Client: A proline in one of the target's loops lies against phenylalanine, tyrosine and isoleucine side chains of my starting design, a 94-residue minibinder. The target is a PASTA domain-containing protein from Acidimicrobium sp.

Target sequence: MTVSGGLGQTTVPNVQGQVATAAQQLLQTSPYNFVVTLVNEASTTIEQGRVVRTEPAIGAQSPAGSAITVFVSSGGNKVAVPQVEGQTEADAKTLLTNAGLIPEIKYQDVPATDVNNGKVITQGTDSGTLVEPGFVIRLTIGRAAATP

Starting design: SITFIAEFDGENELRVTLKSSDEEVVSMENLEDAEYTINKFGDYLIVVIEYEGESFYFVLKKVDGKIKFRFKYFDDDDELVTKEYDLNTFRFDR

A model of the two together, with the target as the first chain:
């Protein structure tokens, strides 16, 4: 790989498994001086709070002072909340349970002709949020009232 | 109310006994027309059982040779109930 001129190239040090704050400190100082962003991700092999990987990757050439993303383990049992708003009740339950999550359903009365009849109006935890398996996701689902 | 008693028999077998009252035990062997879904997420098993229009949710986590057992179900008033137990086993048998 040809190295470009400029601010000097560094090799991303192997910070895998280090405590995220220590890795950040190392990456932000000389000779690296990276601009560090921390992002959480699940890992079954790296303890919570420790570095899983970086982007640019560990071992890659990157200019000193450039941006680096450090992915920090949230622990080895996290799942992402799926987007279920607008789904039917049955499909939302399937999406959540397939993701390892527990639906908690509250019904909201809607007219029988309402587009939301039988559908998720809101989900109480935003899609993409990392949670433990078995986390309860509150859903508000439209339901035509069965009036006597 | 519903109480779950659960045993894990070996790596791949889970036996669940549903108790339909505080002192009674209803095994999965006695639950005709129940539907089952078992999913593994790392150290967790998530079990969903559909029986007679009700949904039951089991969360099992293996921790240091013990099973943390948490299950969720909707009671007669459609309120979510969560129960948690420390168990040596969690068993589900169809």
């Amino acid at each position: 790989m040809t190295v470009s001129g400029g601010l000097g190239q560094t090799t991303v040090p192997n910070v895998q498994g280090q405590v995220a704050t220590a890795a950040q400190q190392l990456l932000q100082t000389s000779p690296y001086n990276f601009v560090v962003t921390l992002v959480n991700e699940a890992s079954t092999t790296i303890e919570q709070g420790r570095v899983v990987r970086t982007e640019p990757a560990i071992g890659a050439q990157s200019p000193a002072g450039s941006a680096i993303t450090v992915f920090v383990s949230s622990g080895g049992n996290k799942v992402a909340v799926p987007q279920v708003e607008g789904q039917t009740e049955a499909d939302a339950k399937t999406l959540l349970t397939n993701a390892g999550l527990i639906p908690e359903i509250k019904y909201q009365d809607v007219p029988a002709t309402d587009v939301n009849n039988g559908k998720v109006i809101t989900q109480g935890t935003d899609s993409g949020t990392l949670v433990e398996p078995g986390f309860v996701i509150r859903l508000t689902i439209g339901r035509a009232a069965a009036t006597p | 109310s519903i109480t779950f008693i659960a045993e894990f028999d070996g790596e791949n077998e889970l036996r669940v006994t549903l108790k339909s009252s505080d002192e009674e035990v209803v095994s999965m062997e006695n639950l005709e027309d129940a539907e089952y879904t078992i999913n593994k997420f790392g150290d967790y098993l998530i079990v969903v059982i559909e029986y007679e229009g009700e949904s039951f949710y089991f969360v099992l986590k293996k921790v240091d040779g013990k099973i943390k057992f948490r299950f969720k179900y909707f009671d007669d008033d459609d309120e979510l109930v969560t129960k948690e137990y420390d168990l040596n086993t969690f068993r589900f048998d169809r």

Consultant: That is target Pro133, which meets binder Phe41, Tyr44 and Ile46. Every structure and outcome we discuss is a computed prediction, with no measurement behind it. All replacements are in the binder, and each variant is compared with the incumbent, the best design so far.

Client: What comes of proline in place of Gly42, in a loop?

Consultant: Predicted binding is improved. Glycine only grazes target Gly76 and Asn77, whereas proline rests against both. Binder Asp43 gains a hydrogen bond to that asparagine, and binder Asn39 reaches target Gly100, although binder Phe41 leaves target Ala99 and Gly100. Proline restricts the backbone, so it may hold the loop in a suitable shape. This variant becomes the incumbent.

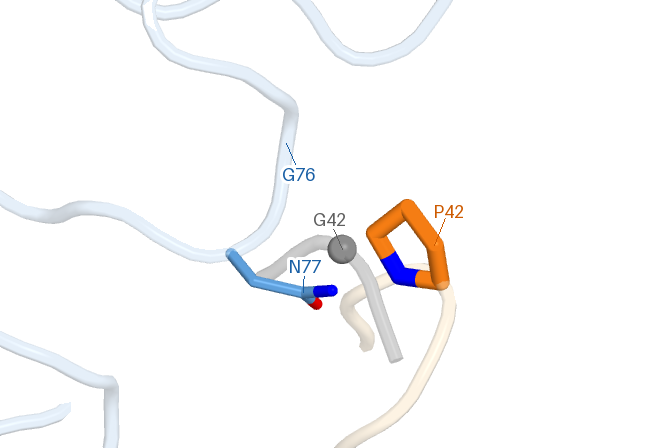
Proline in place of Gly42 beside target Gly76 and Asn77, with the old side chain gray, the new one orange and target residues blue. Dashes in these pictures mark polar contacts in a single prediction; a bond that most other predictions lack is treated as absent in the text.

Client: And alanine in place of Asp43 in that loop, with phenylalanine in place of Tyr44 and histidine in place of Glu50 on strand 5?

Consultant: That scores far below the incumbent, and the model finds no convincing complex. Binder Asp43 hydrogen-bonds to target Asn77, and binder Tyr44 to target Glu132; neither new side chain can do so. Binder Glu50 only brushes target Lys93. The lost bonds are plausible causes, but the replacements are not separated.

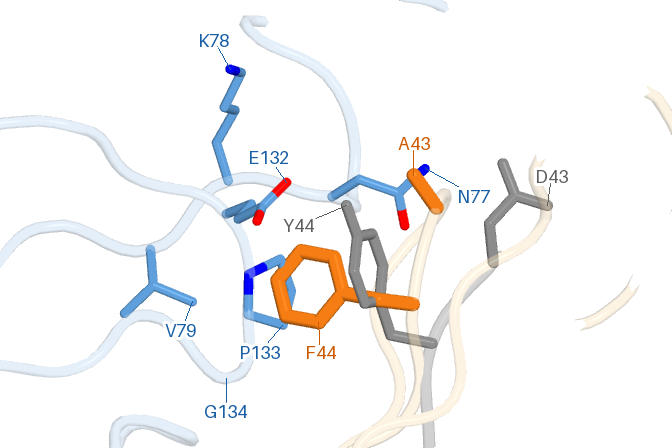
Alanine in place of Asp43 and phenylalanine in place of Tyr44, near target Asn77, Glu132 and Pro133.

Client: What about serine in place of Thr37 and histidine in place of Asn39, on strand 4, plus serine in place of Tyr44?

Consultant: The variant is far less likely to bind, by the model, and has no reliable placement. In the incumbent, Thr37 skims target Thr97 and Asn98, Asn39 lies on target Gly100, and Tyr44 spans target Asn77, Glu132 and Pro133. Serine keeps a hydroxyl but lacks tyrosine's reach, which may be part of the trouble.

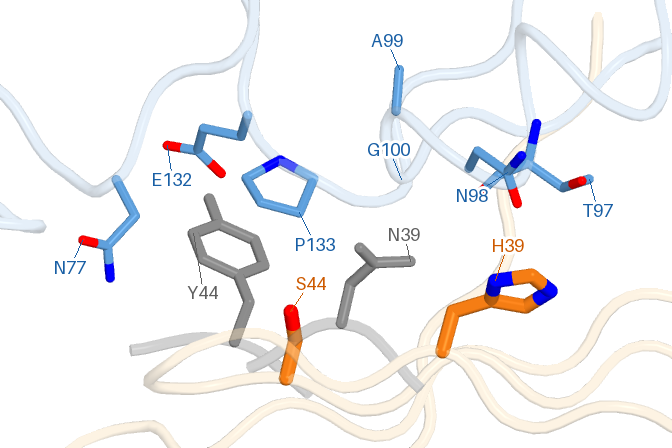
Histidine in place of Asn39 and serine in place of Tyr44, with target Asn77, Gly100, Glu132 and Pro133.

Client: How does valine in place of Leu80, on strand 8, fare?

Consultant: Predicted affinity is lower. Leucine leans on target Glu104, while valine makes no lasting contact, and binder Lys72 also loses target Val136. Valine is just as nonpolar but probably too short.

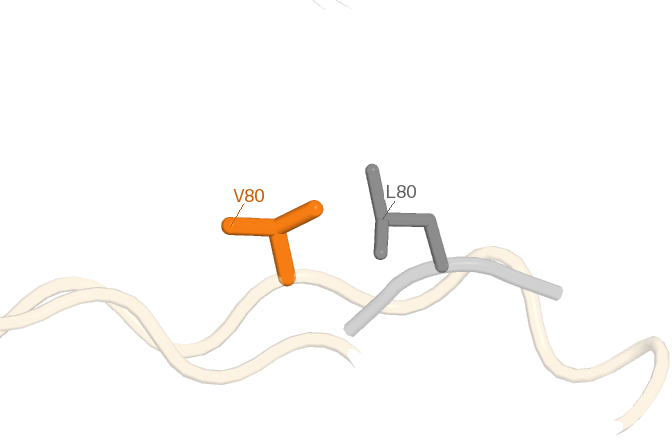
Valine in place of Leu80, with no target residue near enough to be drawn.

Client: And methionine in place of Phe41, on strand 4?

Consultant: This is predicted to be very damaging, leaving the binding arrangement uncertain. Phenylalanine sits against target Val79 and Pro133. A flexible methionine cannot reproduce its flat, rigid face, so being hydrophobic seems insufficient here.

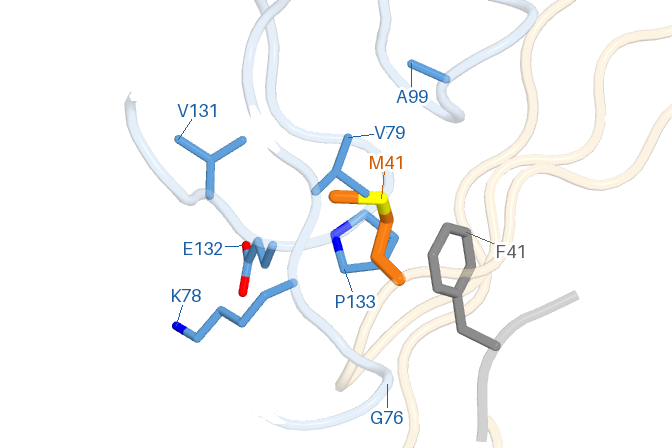
Methionine in place of Phe41, near target Val79, Ala99 and Pro133.

Client: Suppose we take tyrosine in place of Phe41, with aspartate in place of Glu79 on strand 8?

Consultant: Predicted binding is greatly reduced, with no trustworthy pose. Tyrosine brings a hydroxyl toward the nonpolar patch at target Val79 and Pro133. Aspartate shortens the side chain that forms a salt bridge with target Lys106. Either could be responsible.

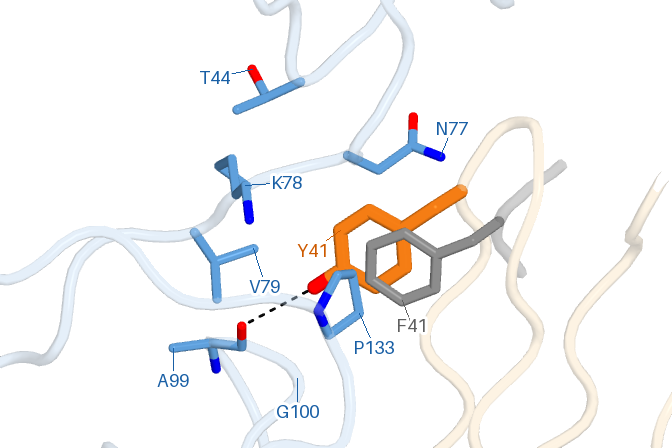
Tyrosine in place of Phe41, with target Asn77, Val79 and Pro133.

Client: What does glutamine in place of Tyr44 do?

Consultant: It scores far below the incumbent, and the model cannot settle on a complex. Glutamine could still donate a hydrogen bond to target Glu132, but has no ring to lay over target Asn77 and Pro133. Since the phenylalanine and serine variants also fare poorly, I infer that ring and hydroxyl may both matter, though only glutamine is tested alone.

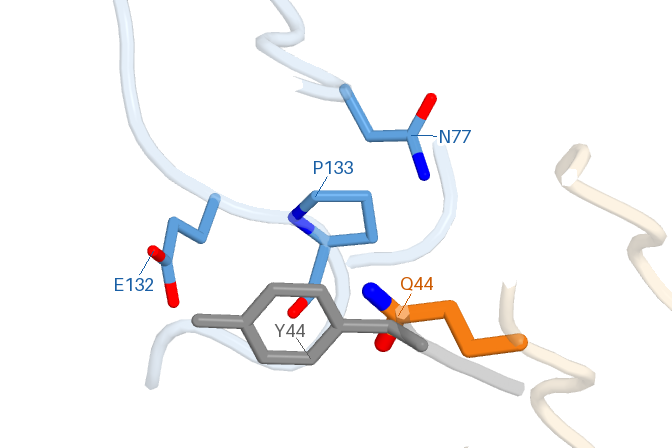
Glutamine in place of Tyr44, beside target Asn77, Glu132 and Pro133.

Client: How about arginine in place of Ile46, on strand 5, and methionine in place of Tyr57, on strand 6?

Consultant: Predicted affinity is much lower, and no dependable pose emerges. Binder Ile46 touches target Gly100 and Pro133, and binder Tyr57 covers target Ile102 and Pro103. A charge on this largely nonpolar surface could be costly, as could the missing ring.

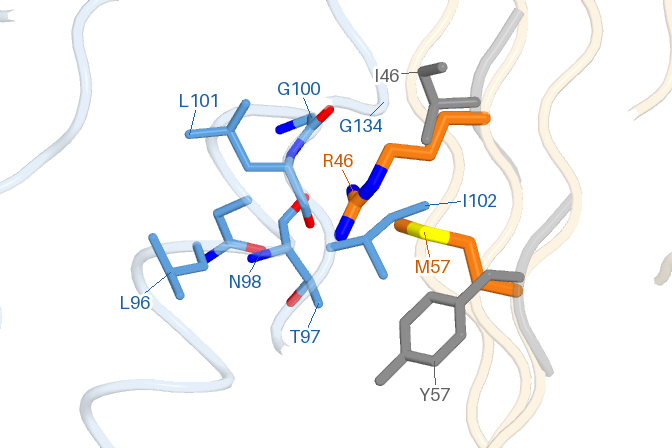
Arginine in place of Ile46 and methionine in place of Tyr57, near target Gly100, Ile102 and Gly134.

Client: And glutamine in place of Glu50, with tyrosine in place of Leu80?

Consultant: The pair is predicted to be severely damaging, and the binder's position becomes doubtful. Binder Glu50 hardly reaches target Lys93, though neutralizing it may remove some attraction. Tyrosine may be too bulky where leucine meets target Glu104.

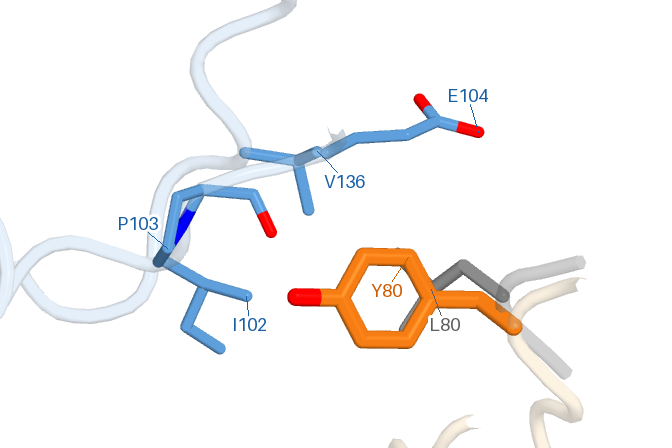
Tyrosine in place of Leu80, with target Ile102, Pro103, Glu104 and Val136.

Client: What happens with alanine in place of Arg70 and glutamine in place of Phe74, both on strand 7?

Consultant: Predicted binding is greatly improved. Phenylalanine scarcely touches target Pro103, whereas glutamine lies along target Glu104 and Ile105 and hydrogen-bonds to the latter's backbone. Binder Asp78 gains a backbone hydrogen bond to target Lys106, while binder Val59 loses target Gly134. An amide suits the exposed backbone of a strand, which may explain the gain. Neither residue at binder position 70 keeps contact with the target, but an indirect contribution is possible. Both replacements enter the incumbent.

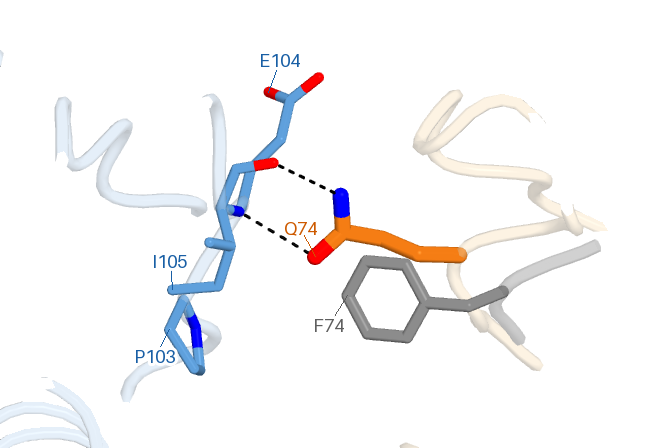
Glutamine in place of Phe74, alongside target Pro103, Glu104 and Ile105.

Client: What of histidine in place of Asn39 together with tyrosine in place of Leu80?

Consultant: By the model, this is much less likely to bind, with no credible docking. Binder Asn39 fits against target Gly100, and binder Leu80 now meets both target Glu104 and Val136. Larger rings may crowd these spots, but neither replacement is tested alone.

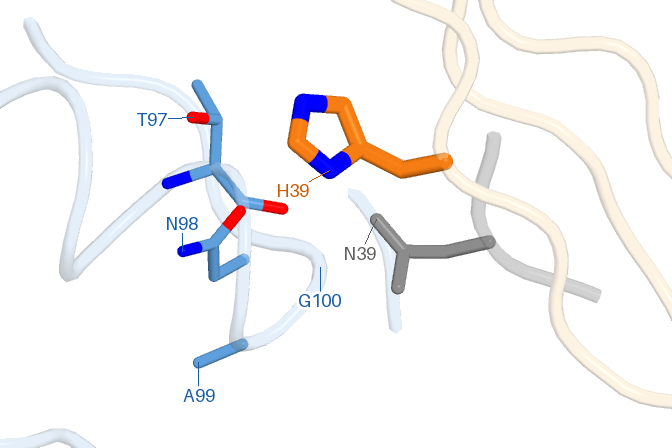
Histidine in place of Asn39, near target Thr97, Asn98, Ala99 and Gly100.

Client: And phenylalanine in place of Met28 on strand 3, glutamine in place of Ser55 on strand 6, and leucine in place of Phe69 on strand 7?

Consultant: This variant scores above the incumbent and succeeds it. Glutamine hydrogen-bonds to target Lys93, as serine does, and binder Val59 regains target Gly134. Binder positions 28 and 69 have no stable target contact before or after, so the contacts explain little of the gain.

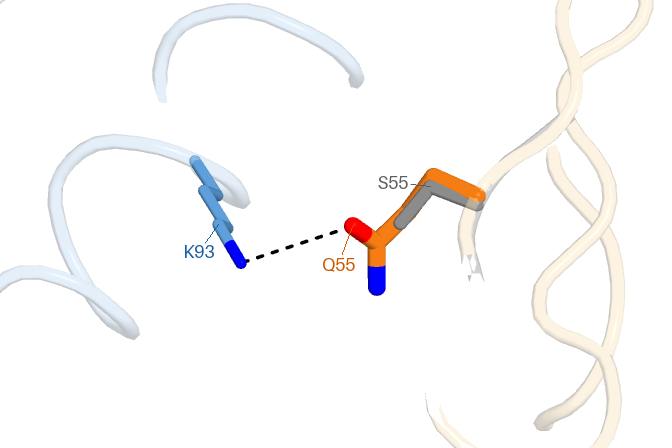
Glutamine in place of Ser55, beside target Lys93.

Client: What about isoleucine in place of Phe41, phenylalanine in place of Tyr44 and glutamine in place of Tyr57?

Consultant: Predicted binding is sharply reduced, and the complex is poorly defined. The variant gives up the ring against target Val79, Gly100 and Pro133, the hydroxyl bonded to target Glu132, and the ring over target Ile102 and Pro103. Any of these losses could contribute.

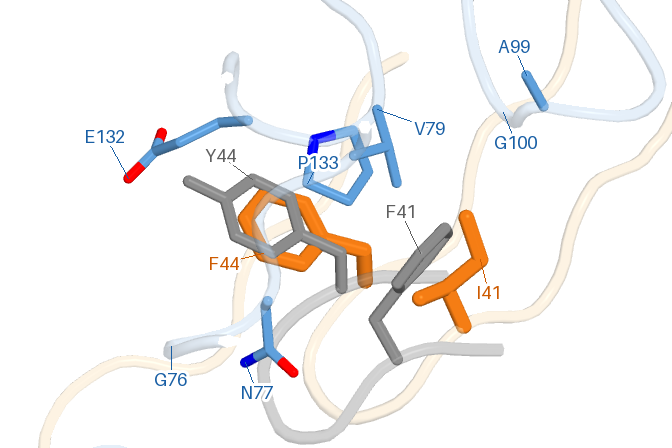
Isoleucine in place of Phe41 and phenylalanine in place of Tyr44, with target Val79, Glu132 and Pro133.

Client: How do asparagine in place of Gln55 and arginine in place of Lys61, both on strand 6, compare?

Consultant: Predicted binding is essentially unchanged, so the incumbent stays. The shorter asparagine loses the hydrogen bond to target Lys93, just grazing it and target Thr97. Arginine does not keep lysine's salt bridge with target Glu132. Both interactions appear dispensable, perhaps because water competes for such polar groups.

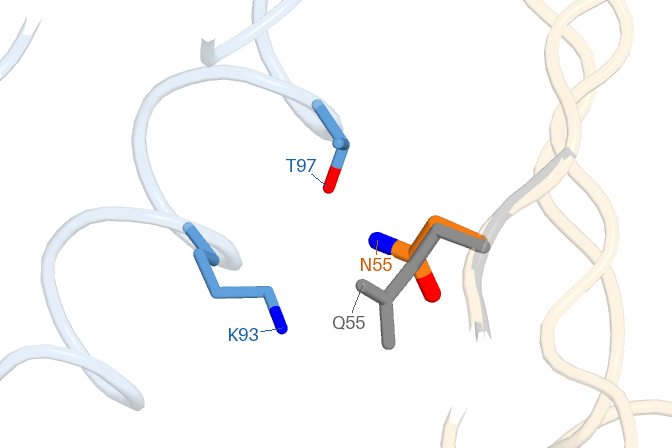
Asparagine in place of Gln55, near target Lys93 and Thr97.

Client: And threonine in place of Tyr57, isoleucine in place of Lys72 on strand 7, and glutamine in place of Glu79?

Consultant: Predicted affinity is lower. Threonine and isoleucine both still touch target Ile102, but lose target Pro103 and Val136 respectively. Neutral glutamine escapes the like charge of target Glu104 but forfeits the salt bridge with target Lys106. Binder Gln55 picks up target Pro103, and binder Val48 leaves target Thr97. Thinner nonpolar coverage and the lost charge pair may both count.

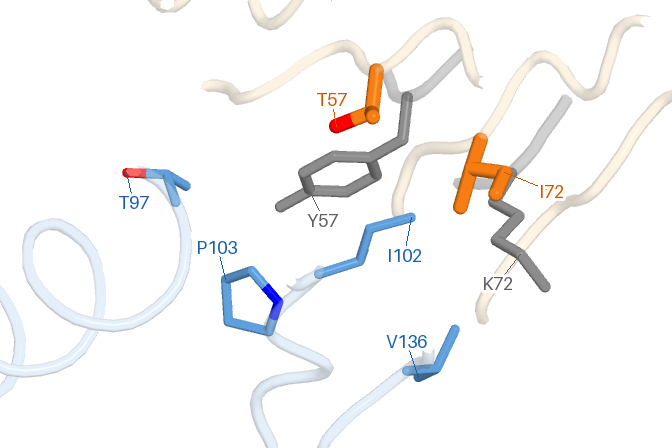
Threonine in place of Tyr57 and isoleucine in place of Lys72, with target Ile102, Pro103 and Val136.

Client: What follows from leucine in place of Ile46, leucine in place of Lys72 and phenylalanine in place of Leu80?

Consultant: The variant scores far below the incumbent, and the binder shifts on the target. Binder Leu46 trades target Pro133 for Thr97, Gly100 and Ile102. Binder Leu72 keeps target Ile102 but loses Val136, while binder Phe80 adds target Ile102 to its neighbours. Binder Tyr44 finds backbone hydrogen bonds to target Gly100 and Gly134, but binder Asn39 leaves target Gly100, and binder Phe41 leaves target Val79 and Pro133. The new contacts apparently cannot compensate for the looser hold on the proline.

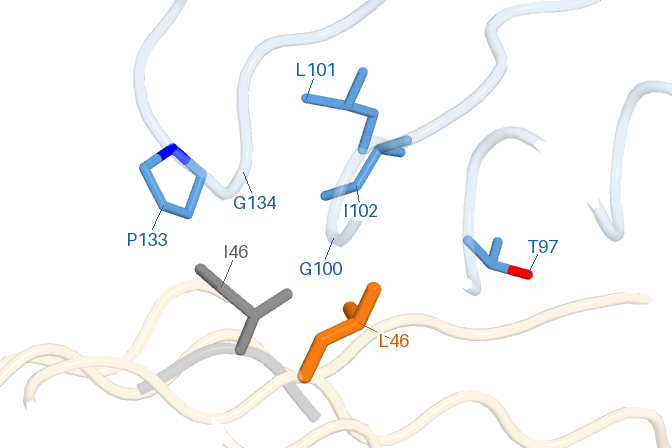
Leucine in place of Ile46, among target Thr97, Gly100, Ile102 and Pro133.

Client: And tryptophan in place of Phe41, with aspartate in place of Leu80?

Consultant: That is predicted to be highly damaging. Tryptophan keeps target Val79 and Pro133 but exchanges Gly100 for Asn77. Binder Pro42 loses target Gly76, and binder Asp43 loses its hydrogen bonds to target Asn77, suggesting that the larger ring displaces the loop. Aspartate bonds to the backbone of target Ile105, but loses target Val136 and sets a negative charge beside target Glu104. A new salt bridge from binder Asp78 to target Arg143 and contact between binder Val59 and target Ile102 do not rescue it.

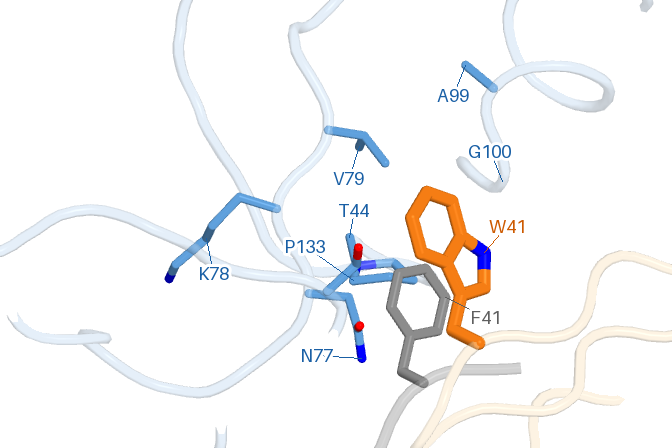
Tryptophan in place of Phe41, with target Asn77, Val79, Gly100 and Pro133.

Client: Which design comes out best overall?

Consultant: The one carrying Phe28, Pro42, Gln55, Leu69, Ala70 and Gln74. It scores far above the starting design, and its interface is predicted with confidence.

Final design: SITFIAEFDGENELRVTLKSSDEEVVSFENLEDAEYTINKFPDYLIVVIEYEGEQFYFVLKKVDGKIKLAFKYQDDDDELVTKEYDLNTFRFDR

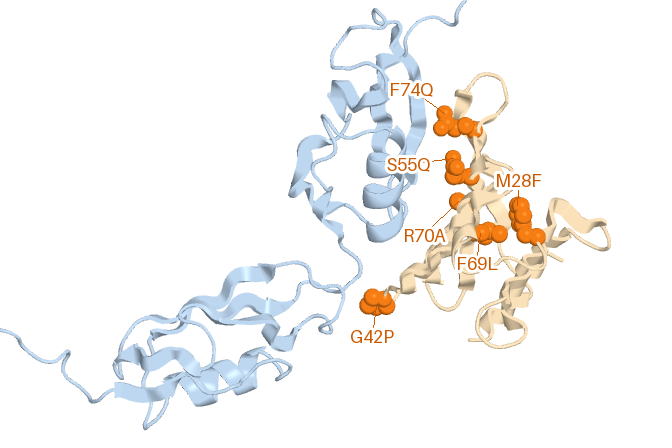
The final complex, with the target pale blue, the binder pale orange and side chains that differ from the start as orange spheres.

Client: So what does this target want from a binder?

Consultant: The predictions favor a close fit around target Pro133, with phenylalanine at binder position 41 and tyrosine at 44, whose hydroxyl can reach target Glu132. Single replacements support both, as they do proline at binder 42 against target Gly76 and Asn77, and leucine at binder 80 by target Glu104 and Val136.

Combined replacements give less certain support for binder Asp43 bonding to target Asn77, a compact Asn39 against target Gly100, and nonpolar Ile46 at the proline. The same holds for binder Tyr57 and the long chain of Lys72 over target Ile102, Gln74 bonding to the backbone of target Ile105, and Glu79 pairing with target Lys106. Binder positions 55 and 61 look more forgiving.

The predictions argue against losing the rings at binder 41 and 44 or shortening the side chain at 80. More tentatively, they disfavor extra bulk at 39, 41 or 80, a positive charge at 46, and an acid at 80 next to target Glu104.